# Fitting a nanobody to a mixed surface on a replication-associated protein

How do you bind a surface that is both charged and greasy? This site, on a Eubacteriales replication-associated protein with an ORF2/G2P domain, mixes arginines with nonpolar side chains and exposed backbone. A binder has to cover the nonpolar parts without stranding the polar groups beside them.

The target sequence, possibly one domain of the full protein: MLYQKQECNGPLYQMCLYSMGTMPGMSPRQRAGRRRTTDAAKQEINRRQRKWRLMQLICANFRSGHDLFVCLTYAPDANRARALEKFHAKMKAAYKKLGLTYKYIAVTEEHDMDGEPVRLHHHLIISGAADMRLAETVRACWPYGHADVRTLREGADFFEDTALYLLKEDKHKARGARRYSTSRNLTPPADPVRLRLPEEAEPETPPGVKIVENVRNANEFGRYEIMVGRIYDHKAFDAWWQIQRRRAAPDPWERLRRRRQRKV

The starting nanobody: DVQLQESGGGLVQAGGSLRLSCAASGSVDDIDAMGWWRQAPGKEREFVARIYKDGDTELADSVKGRFTISIDSAENTLALQMNRLKPEDTAVYYCFAAYGRFYWGQGTQVTVSS

Predicted complex (target, then binder):
């Protein structure tokens, strides 16, 4: 019996396929990974997961060549109290007058790469329209210093460099502290589509997807496969995706998580 | 560094057609999006059409069904085919490109007579 997890967020398609061993709810990979990990190993896993979550969020809400990457800095004597909050309020009002919807992801930074304090500044991904007026709008909404406005770039890797850059303060943040803030109108990363497949099933390449990475392994405990791809034809993909959603099965791990969390 | 040069503007009768071109210096495969904005006398600049690197397009509601945007990757040129032109389409048309920054052409005049 094979379990398949599929996710799509904007141009990003992700798939994981795995077989269960003789014990239900456990893959050969999960069995091998049951040992306790070190605190350093746990922190690295958490950083990767935060990076992937941010990449999915960016892919679901923003696009290269349409949206903006903005850096906001402060003049030496600027009043910083609630400055970013006031900026968001001004931007929302300005966007409404232009008939645009304001969406953002924002990070506040206080340290350089060497851990030395730097002047407080903010990096933002902001909804745009490749509109010259939006650079002036950003500057008008930020009277506290300088605003550098650039176009958002995906690169070849689903905004991975952008996500890493926005998370560079991660090592300076307290455990559990929010790394970034968002507007309330973002589309969250989509829920996975989960399927149960026969043991001999071969996962298909979805229509309209170009594979970027495909890793396949098999051993005496079972097989697993990871597929990452770019959706280049959303019309073909979306038709296929609706079929996948209708076939969806419950998350095989959800019942175990619910039993452990039964007090809430 | 992207430089944009528009061409193909001119005077045309209402109901007629016109084709604008925009030549980009640099590789088109590195540009995230290209498109057109326009500005009529006494009005704010408005969006017309955009094409993304993956070939997806967006058009303003006022030009849907009349205008078509395309790119010739072999010649690094952007085209705007404008059909069933109206006097309201009279404007300076600006080519734009998104590549880390916004790049703009100098504009080409389109005048639609009634």
């Amino acid at each position: 019996m094979l379990y398949q997890k599929q996710e799509c967020n904007g141009p990003l398609y992700q798939m994981c396929l795995y077989s269960m061993g003789t014990m239900p709810g456990m893959s050969p990979r999960q069995r091998a990974g049951r040992r306790r990990t070190t605190d350093a190993a746990k922190q690295e896993i958490n950083r990767r997961q935060r990076k992937w979550r941010l990449m999915q969020l960016i892919c679901a809400n923003f696009r290269s060549g349409h949206d903006l990457f903005v850096c906001l800095t402060y003049a030496p004597d600027a009043n910083r109290a609630r400055a970013l909050e006031k900026f968001h309020a001004k931007m929302k009002a300005a966007y409404k007058k232009l008939g645009l919807t304001y969406k953002y992801i924002a990070v506040t930074e206080e340290h350089d790469m060497d851990g030395e304090p730097v002047r407080l500044h903010h990096h933002l991904i902001i909804s745009g329209a490749a509109d010259m007026r939006l650079a002036e709008t950003v500057r008008a909404c930020w009277p506290y210093g300088h605003a550098d406005v650039r176009t958002l770039r995906e690169g070849a890797d689903f905004f991975e460099d952008t996500a890493l850059y926005l998370l560079k303060e991660d090592k300076h943040k307290a455990r559990g502290a929010r790394r970034y803030s968002t507007s309330r109108n973002l589309t969250p990363p989509a829920d996975p589509v989960r399927l149960r497949l026969p043991e001999e099933a071969e996962p298909e390449t979805p229509p309209g997807v170009k594979i970027v990475e495909n890793v396949r392994n098999a051993n005496e405990f079972g097989r697993y496969e990871i597929m990452v791809g770019r959706i280049y034809d959303h019309k073909a993909f979306d038709a296929w995706w609706q079929i996948q959603r209708r076939r969806a099965a419950p998350d095989p791990w959800e019942r175990l998580r619910r039993r452990r969390q039964r007090k809430v | 560094d992207v430089q944009l040069q528009e061409s193909g503007g001119g005077l045309v009768q209402a109901g007629g057609s016109l084709r604008l071109s925009c030549a980009a210096s640099g590789s088109v495969d590195d540009i995230d999006a290209m498109g057109w904005w326009r500005q009529a006398p006494g009005k704010e600049r408005e969006f017309v059409a955009r094409i993304y690197k993956d070939g997806d397009t967006e058009l303003a509601d006022s030009v849907k069904g009349r205008f078509t945007i395309s790119i010739d990757s072999a010649e690094n040129t952007l085209a705007l085919q404008m059909n069933r032109l109206k006097p309201e389409d009279t404007a300076v048309y600006y080519c734009f490109a998104a590549y880390g920054r916004f790049y703009w052409g100098q504009g080409t005049q389109v005048t639609v007579s009634s």

Numbering is sequential along each chain, with no antibody scheme applied. Every structure and binding effect described here is a computed prediction, not a measurement. Each candidate is compared with the parent sequence, the best design up to that point.

## CDR3 and CDR1 along the target's strand

What happens with R101Y? The binder's Arg101, in CDR3, sits close to the target's Arg150, one positive charge beside another. The predicted effect is positive, and this candidate becomes the parent sequence. Tyr101 hydrogen-bonds to the target's Asp148 and Arg150 and packs against Val149 and Arg150. The gain probably comes from replacing repulsion with a neutral ring that can both pack and hydrogen-bond.

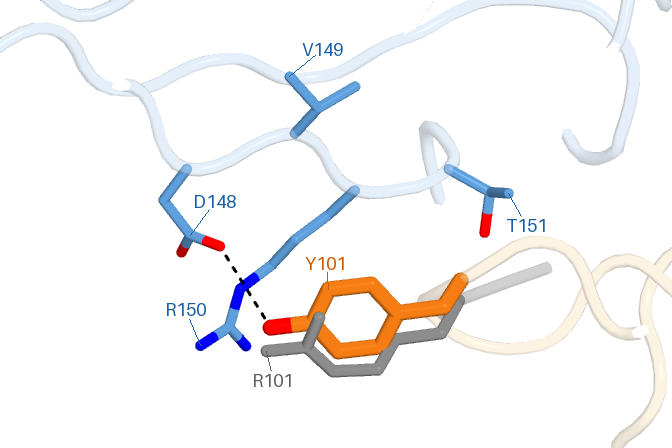
R101Y beside target Asp148, Val149 and Arg150, with the old side chain gray, the new one orange and target residues blue. These views use one predicted model apiece and draw its polar contacts as dashes; the text counts only contacts that most of the models share.

How does D32T fare in CDR1? Asp32 rests against the target's Ser64 and forms a salt bridge with its Arg153. The predicted effect is strongly negative, and no reliable binding arrangement emerges. Threonine is uncharged, so losing the salt bridge is a likely cause.

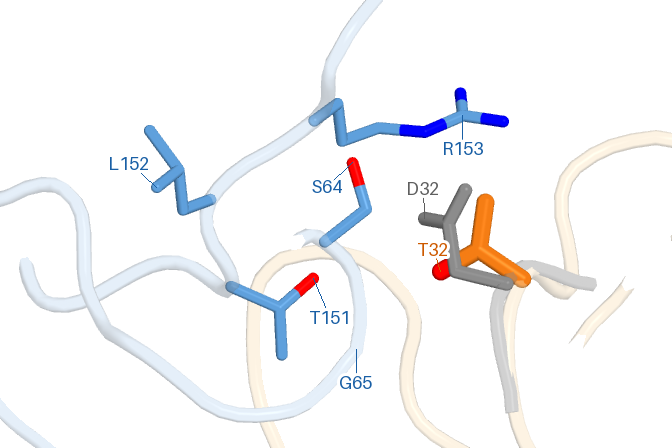
D32T with target Ser64 and Arg153.

What about F102W, back in CDR3? Phe102 lies against the target's Leu68, Ala130 and Thr151. Here the prediction is sharply negative, leaving the binder's placement uncertain. Tryptophan's double ring may be too large for the space that phenylalanine fills.

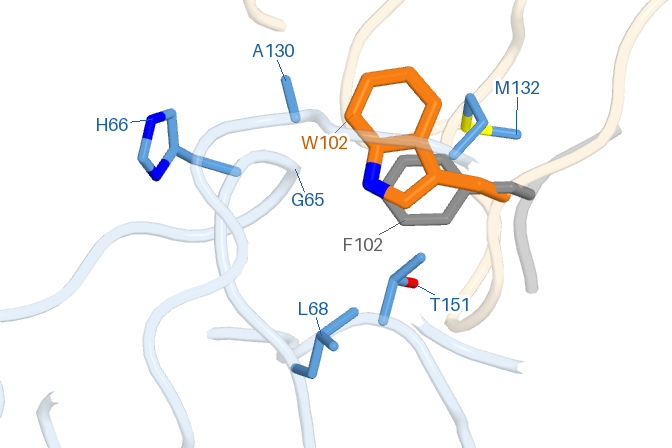
F102W among target Leu68, Ala130 and Thr151.

## CDR2 and the CDR3 phenylalanines

What does E58Q do? Glu58, in CDR2, only grazes the target's Arg63 and His66. The predicted effect is very negative, with no convincing model of the complex. Such light contact hardly explains this, though the acid may offer longer-range attraction to Arg63.

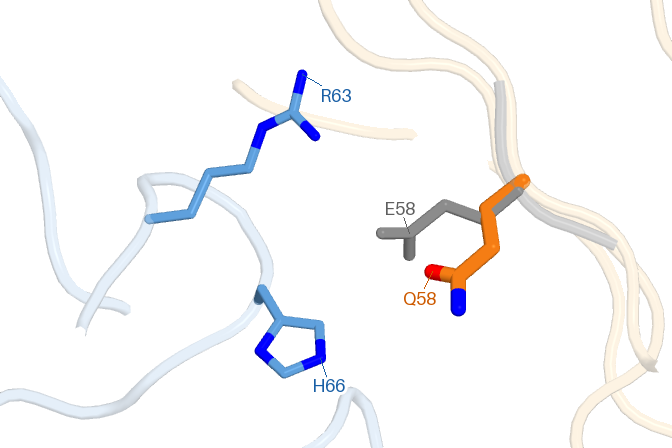
E58Q near target Arg63 and His66.

And F96N? In this parent sequence, CDR3's Phe96 makes no consistent contact with the target. The candidate has a large negative predicted effect and cannot be placed with confidence. Contacts give no explanation, but the ring may support the nanobody's own structure in a way that small, polar asparagine cannot.

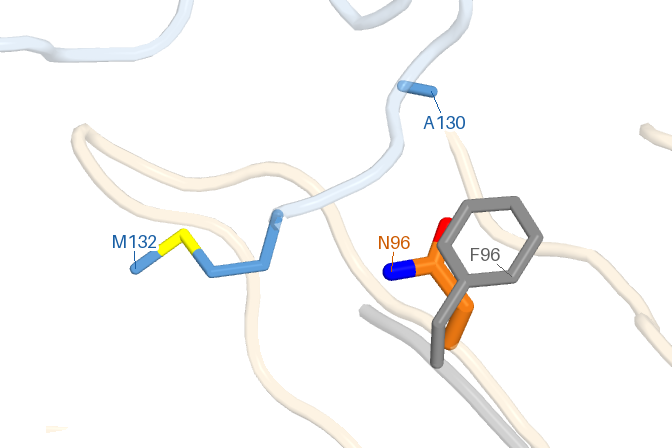
F96N with target Ala130 and Met132.

How do R50N and Y52Q work together? In CDR2, Arg50 packs against the target's His66, and Tyr52 against both Arg63 and His66. Their joint predicted effect is strongly negative, and the complex becomes poorly defined. Two smaller amides plausibly cover less of this loop, although neither substitution can be blamed alone.

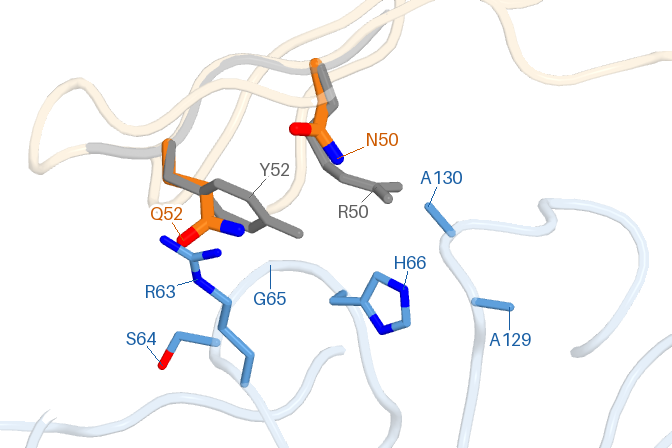
R50N and Y52Q with target Arg63 and His66.

What comes of pairing V28I with Y52F? Val28, in CDR1, has no regular partner on the target, while Tyr52 lies on Arg63 and His66. The predicted effect is positive, so both substitutions enter the parent sequence. Ile28 also stays clear of the target, and Phe52 keeps the same partners, suggesting that the hydroxyl is dispensable. Meanwhile, the binder's Asp30 loses a backbone hydrogen bond to the target's Arg153, and Asp32 moves off Ser64. These contacts do not explain the gain or reveal which substitution supplies it.

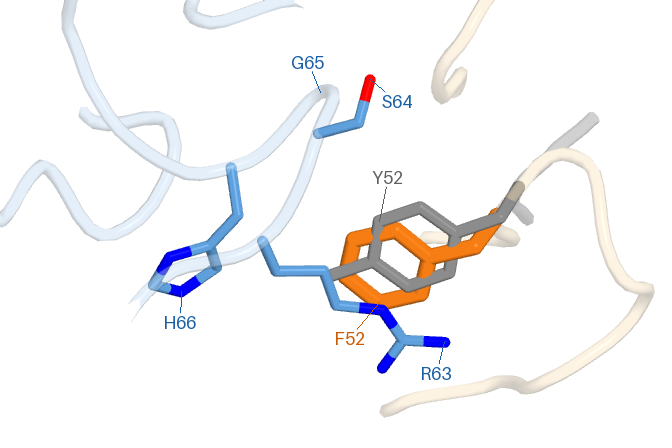
Y52F beside target Arg63 and His66.

Next, what about F52H with D54T? Phe52 covers the target's Arg63 and His66, and Asp54, also in CDR2, forms a salt bridge with Arg63. The prediction turns heavily negative, with no dependable binding mode. The candidate makes the ring smaller and more polar while removing a negative charge, and either could be responsible.

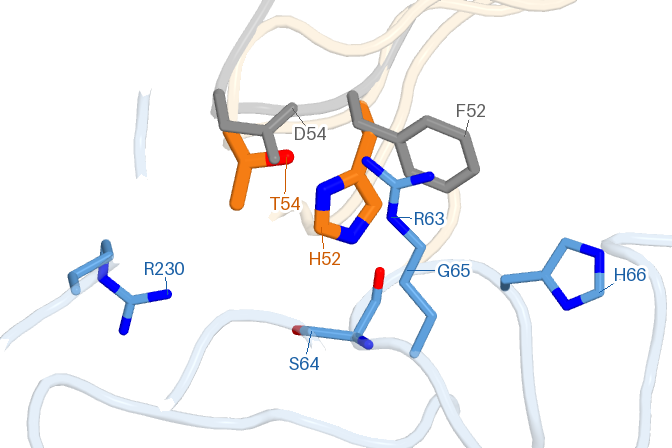
F52H and D54T near target Arg63 and His66.

How does the site respond to F102Y? Phe102 still packs against the target's Leu68, Ala130 and Thr151. The predicted effect is strongly negative, and the model finds no clear placement. Tyrosine adds only a hydroxyl, but like tryptophan it brings extra bulk and a polar group. Both results suggest a snug, largely nonpolar space.

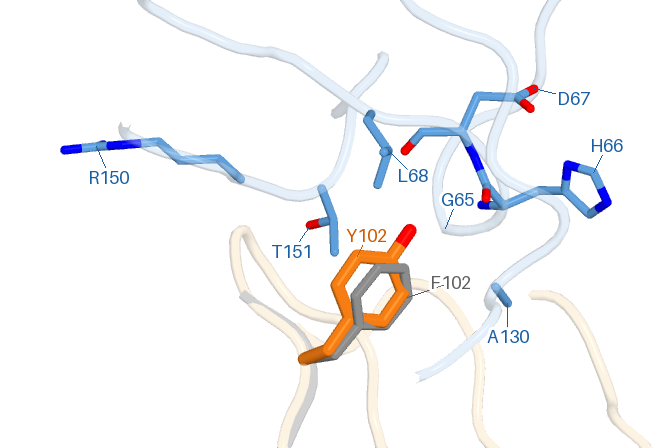
F102Y among target Leu68, Ala130 and Thr151.

What does F52G do on its own? It removes the CDR2 ring that lies against the target's Arg63 and His66. A large negative effect is predicted, without a trustworthy bound structure. Glycine offers no side chain for packing and may loosen the loop. A six-membered aromatic ring seems to suit this position, although the glutamine and histidine results are clouded by accompanying substitutions.

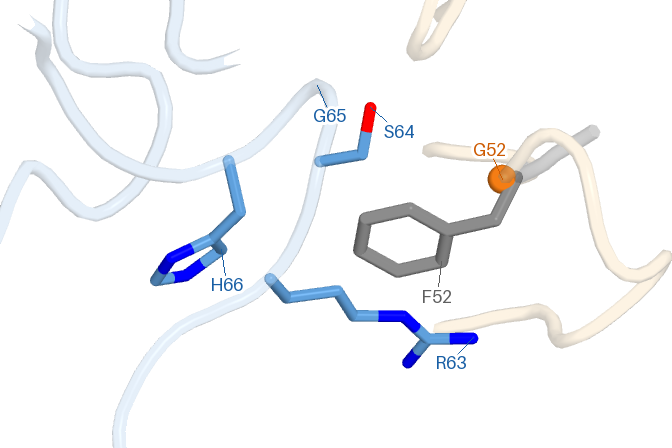
F52G with target Arg63 and His66.

## Around Gly65 and Thr151 of the target

What follows from A98W plus G100D? In CDR3, Ala98 touches the target's Gly65 and Thr151, while Gly100 hydrogen-bonds through its backbone to Thr151, including a backbone-to-backbone bond. The pair's predicted effect is very negative, and the binder's position is unresolved. Either larger residue could crowd this close approach to the strand.

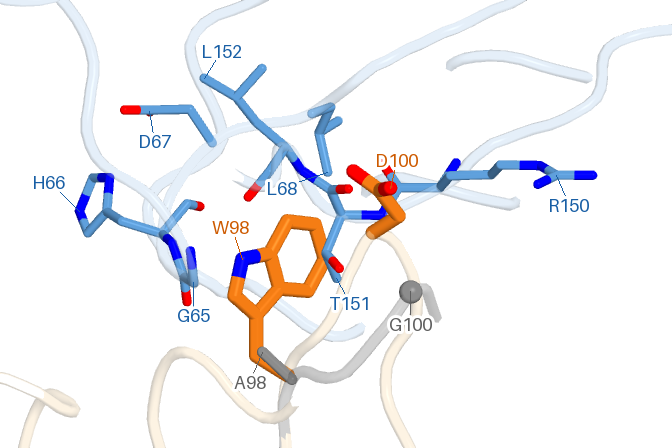
A98W and G100D near target Gly65 and Thr151.

How about A33Y? Ala33, in CDR1, also rests on the target's Gly65. The predicted effect is positive, making this the new parent sequence. The binder shifts, and Tyr33 packs on the target's Ala130 and hydrogen-bonds to the backbone of Met132. Its length probably lets it reach partners that alanine cannot.

The shift also rearranges other contacts. Asp30 regains its backbone bond to the target's Arg153, and Asp32 now packs on Gly65 and hydrogen-bonds to Thr151. In exchange, the binder's Arg45 leaves Met132, Arg50 loses its bond to the Ala129 backbone, and Phe52 leaves Arg63. The benefit may therefore belong to the whole arrangement.

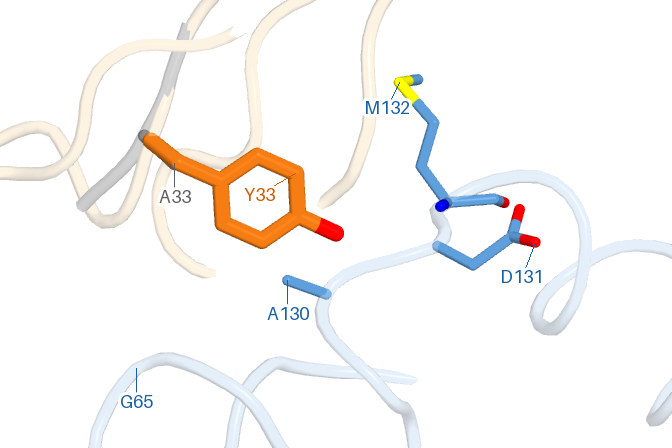
A33Y with target Gly65, Ala130 and Met132.

What does G100D do alone? Gly100 retains its backbone-to-backbone hydrogen bond with the target's Thr151. The predicted effect is sharply negative, with no credible complex. Even with target arginines nearby, aspartate may crowd the strand or disfavor a backbone shape that glycine adopts easily.

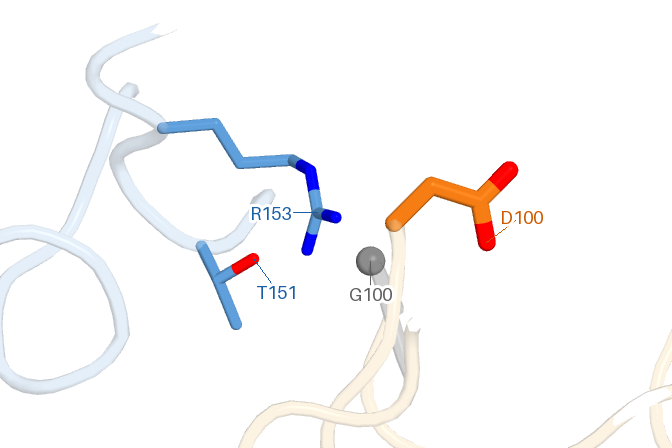
G100D near target Thr151 and Arg153.

## Beside the target's Arg153 and Arg63

What happens with Y99L? In the current parent sequence, CDR3's Tyr99 just brushes the target's Arg153. The result is a strongly negative prediction and an uncertain binding mode. That faint contact is little explanation, though the aromatic ring might help shape CDR3.

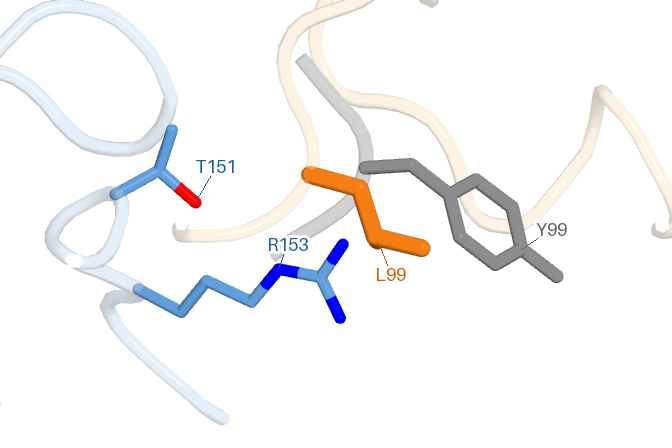
Y99L near target Thr151 and Arg153.

And D56E, in CDR2? Asp56 has no stable target contact at this stage. The predicted effect is about neutral, so the parent sequence stays. The longer Glu56 does form a salt bridge with the target's Arg63. Competition from water and the cost of restraining a flexible side chain may cancel the benefit.

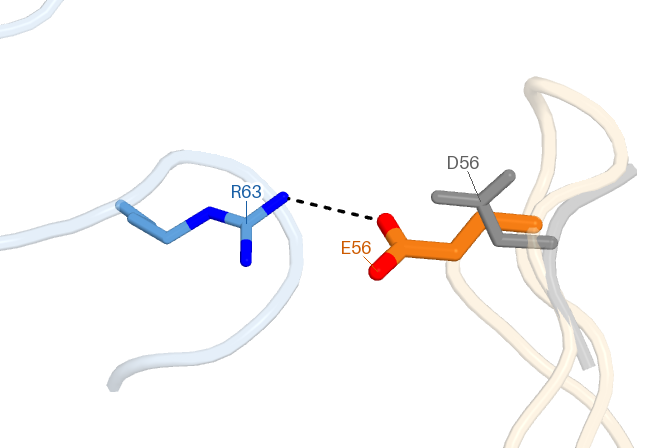
D56E with target Arg63.

What if Y99L and G100D are combined? Tyr99 skims the target's Arg153, and Gly100 pairs with the backbone of Thr151. Together they have a large negative predicted effect, again without a well-defined complex. Each is unfavorable alone, and nothing suggests that one compensates for the other.

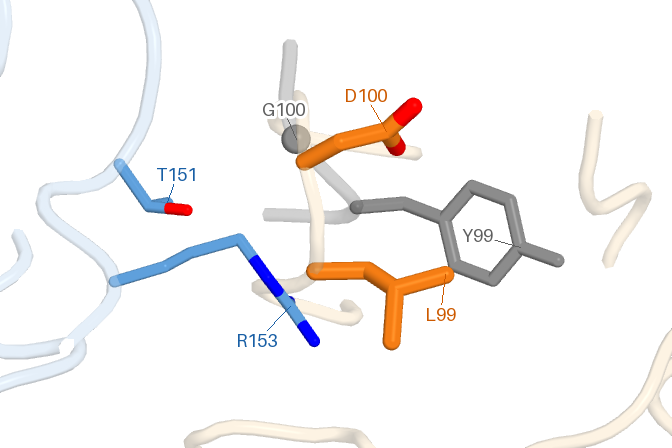
Y99L and G100D with target Thr151 and Arg153.

## What this target wants from a binder

The best design carries V28I, A33Y, Y52F and R101Y. Its predicted binding is far better than the starting nanobody's, and its modelled interface is moderately confident.

Its sequence: DVQLQESGGGLVQAGGSLRLSCAASGSIDDIDYMGWWRQAPGKEREFVARIFKDGDTELADSVKGRFTISIDSAENTLALQMNRLKPEDTAVYYCFAAYGYFYWGQGTQVTVSS

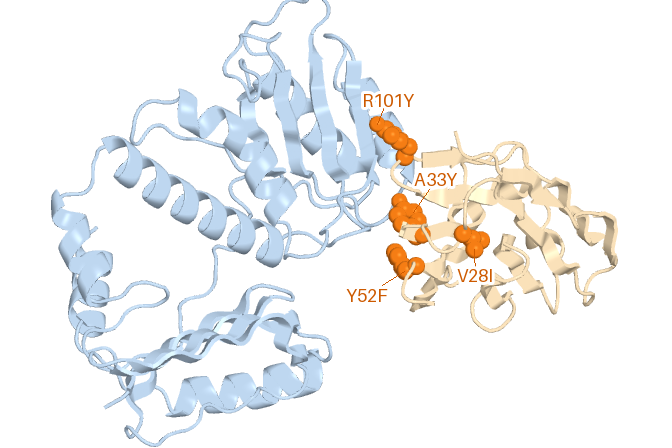
The final complex, with the target pale blue, the binder pale orange and side chains that differ from the start as orange spheres.

Along the target's strand, the predictions favor glycine at binder position 100 for backbone pairing with Thr151, and tyrosine at 101 against Asp148, Val149 and Arg150. Position 102 wants phenylalanine, which in the final model packs against the strand and the target's Leu68, Met132 and Ala135. The binder's Phe96 and Trp104 also cover Met132.

In the other loops, the predictions favor an acid at 32 facing the target's Arg153, tyrosine at 33 reaching the Met132 backbone, and a six-membered aromatic ring at 52 against His66.

They argue against placing an arginine beside the target's Arg150, enlarging Phe102 or putting aspartate at 100. The binder's Glu58, Phe96 and Tyr99 are worth keeping even when their contacts look sparse, while an added salt bridge from position 56 brings no clear predicted gain.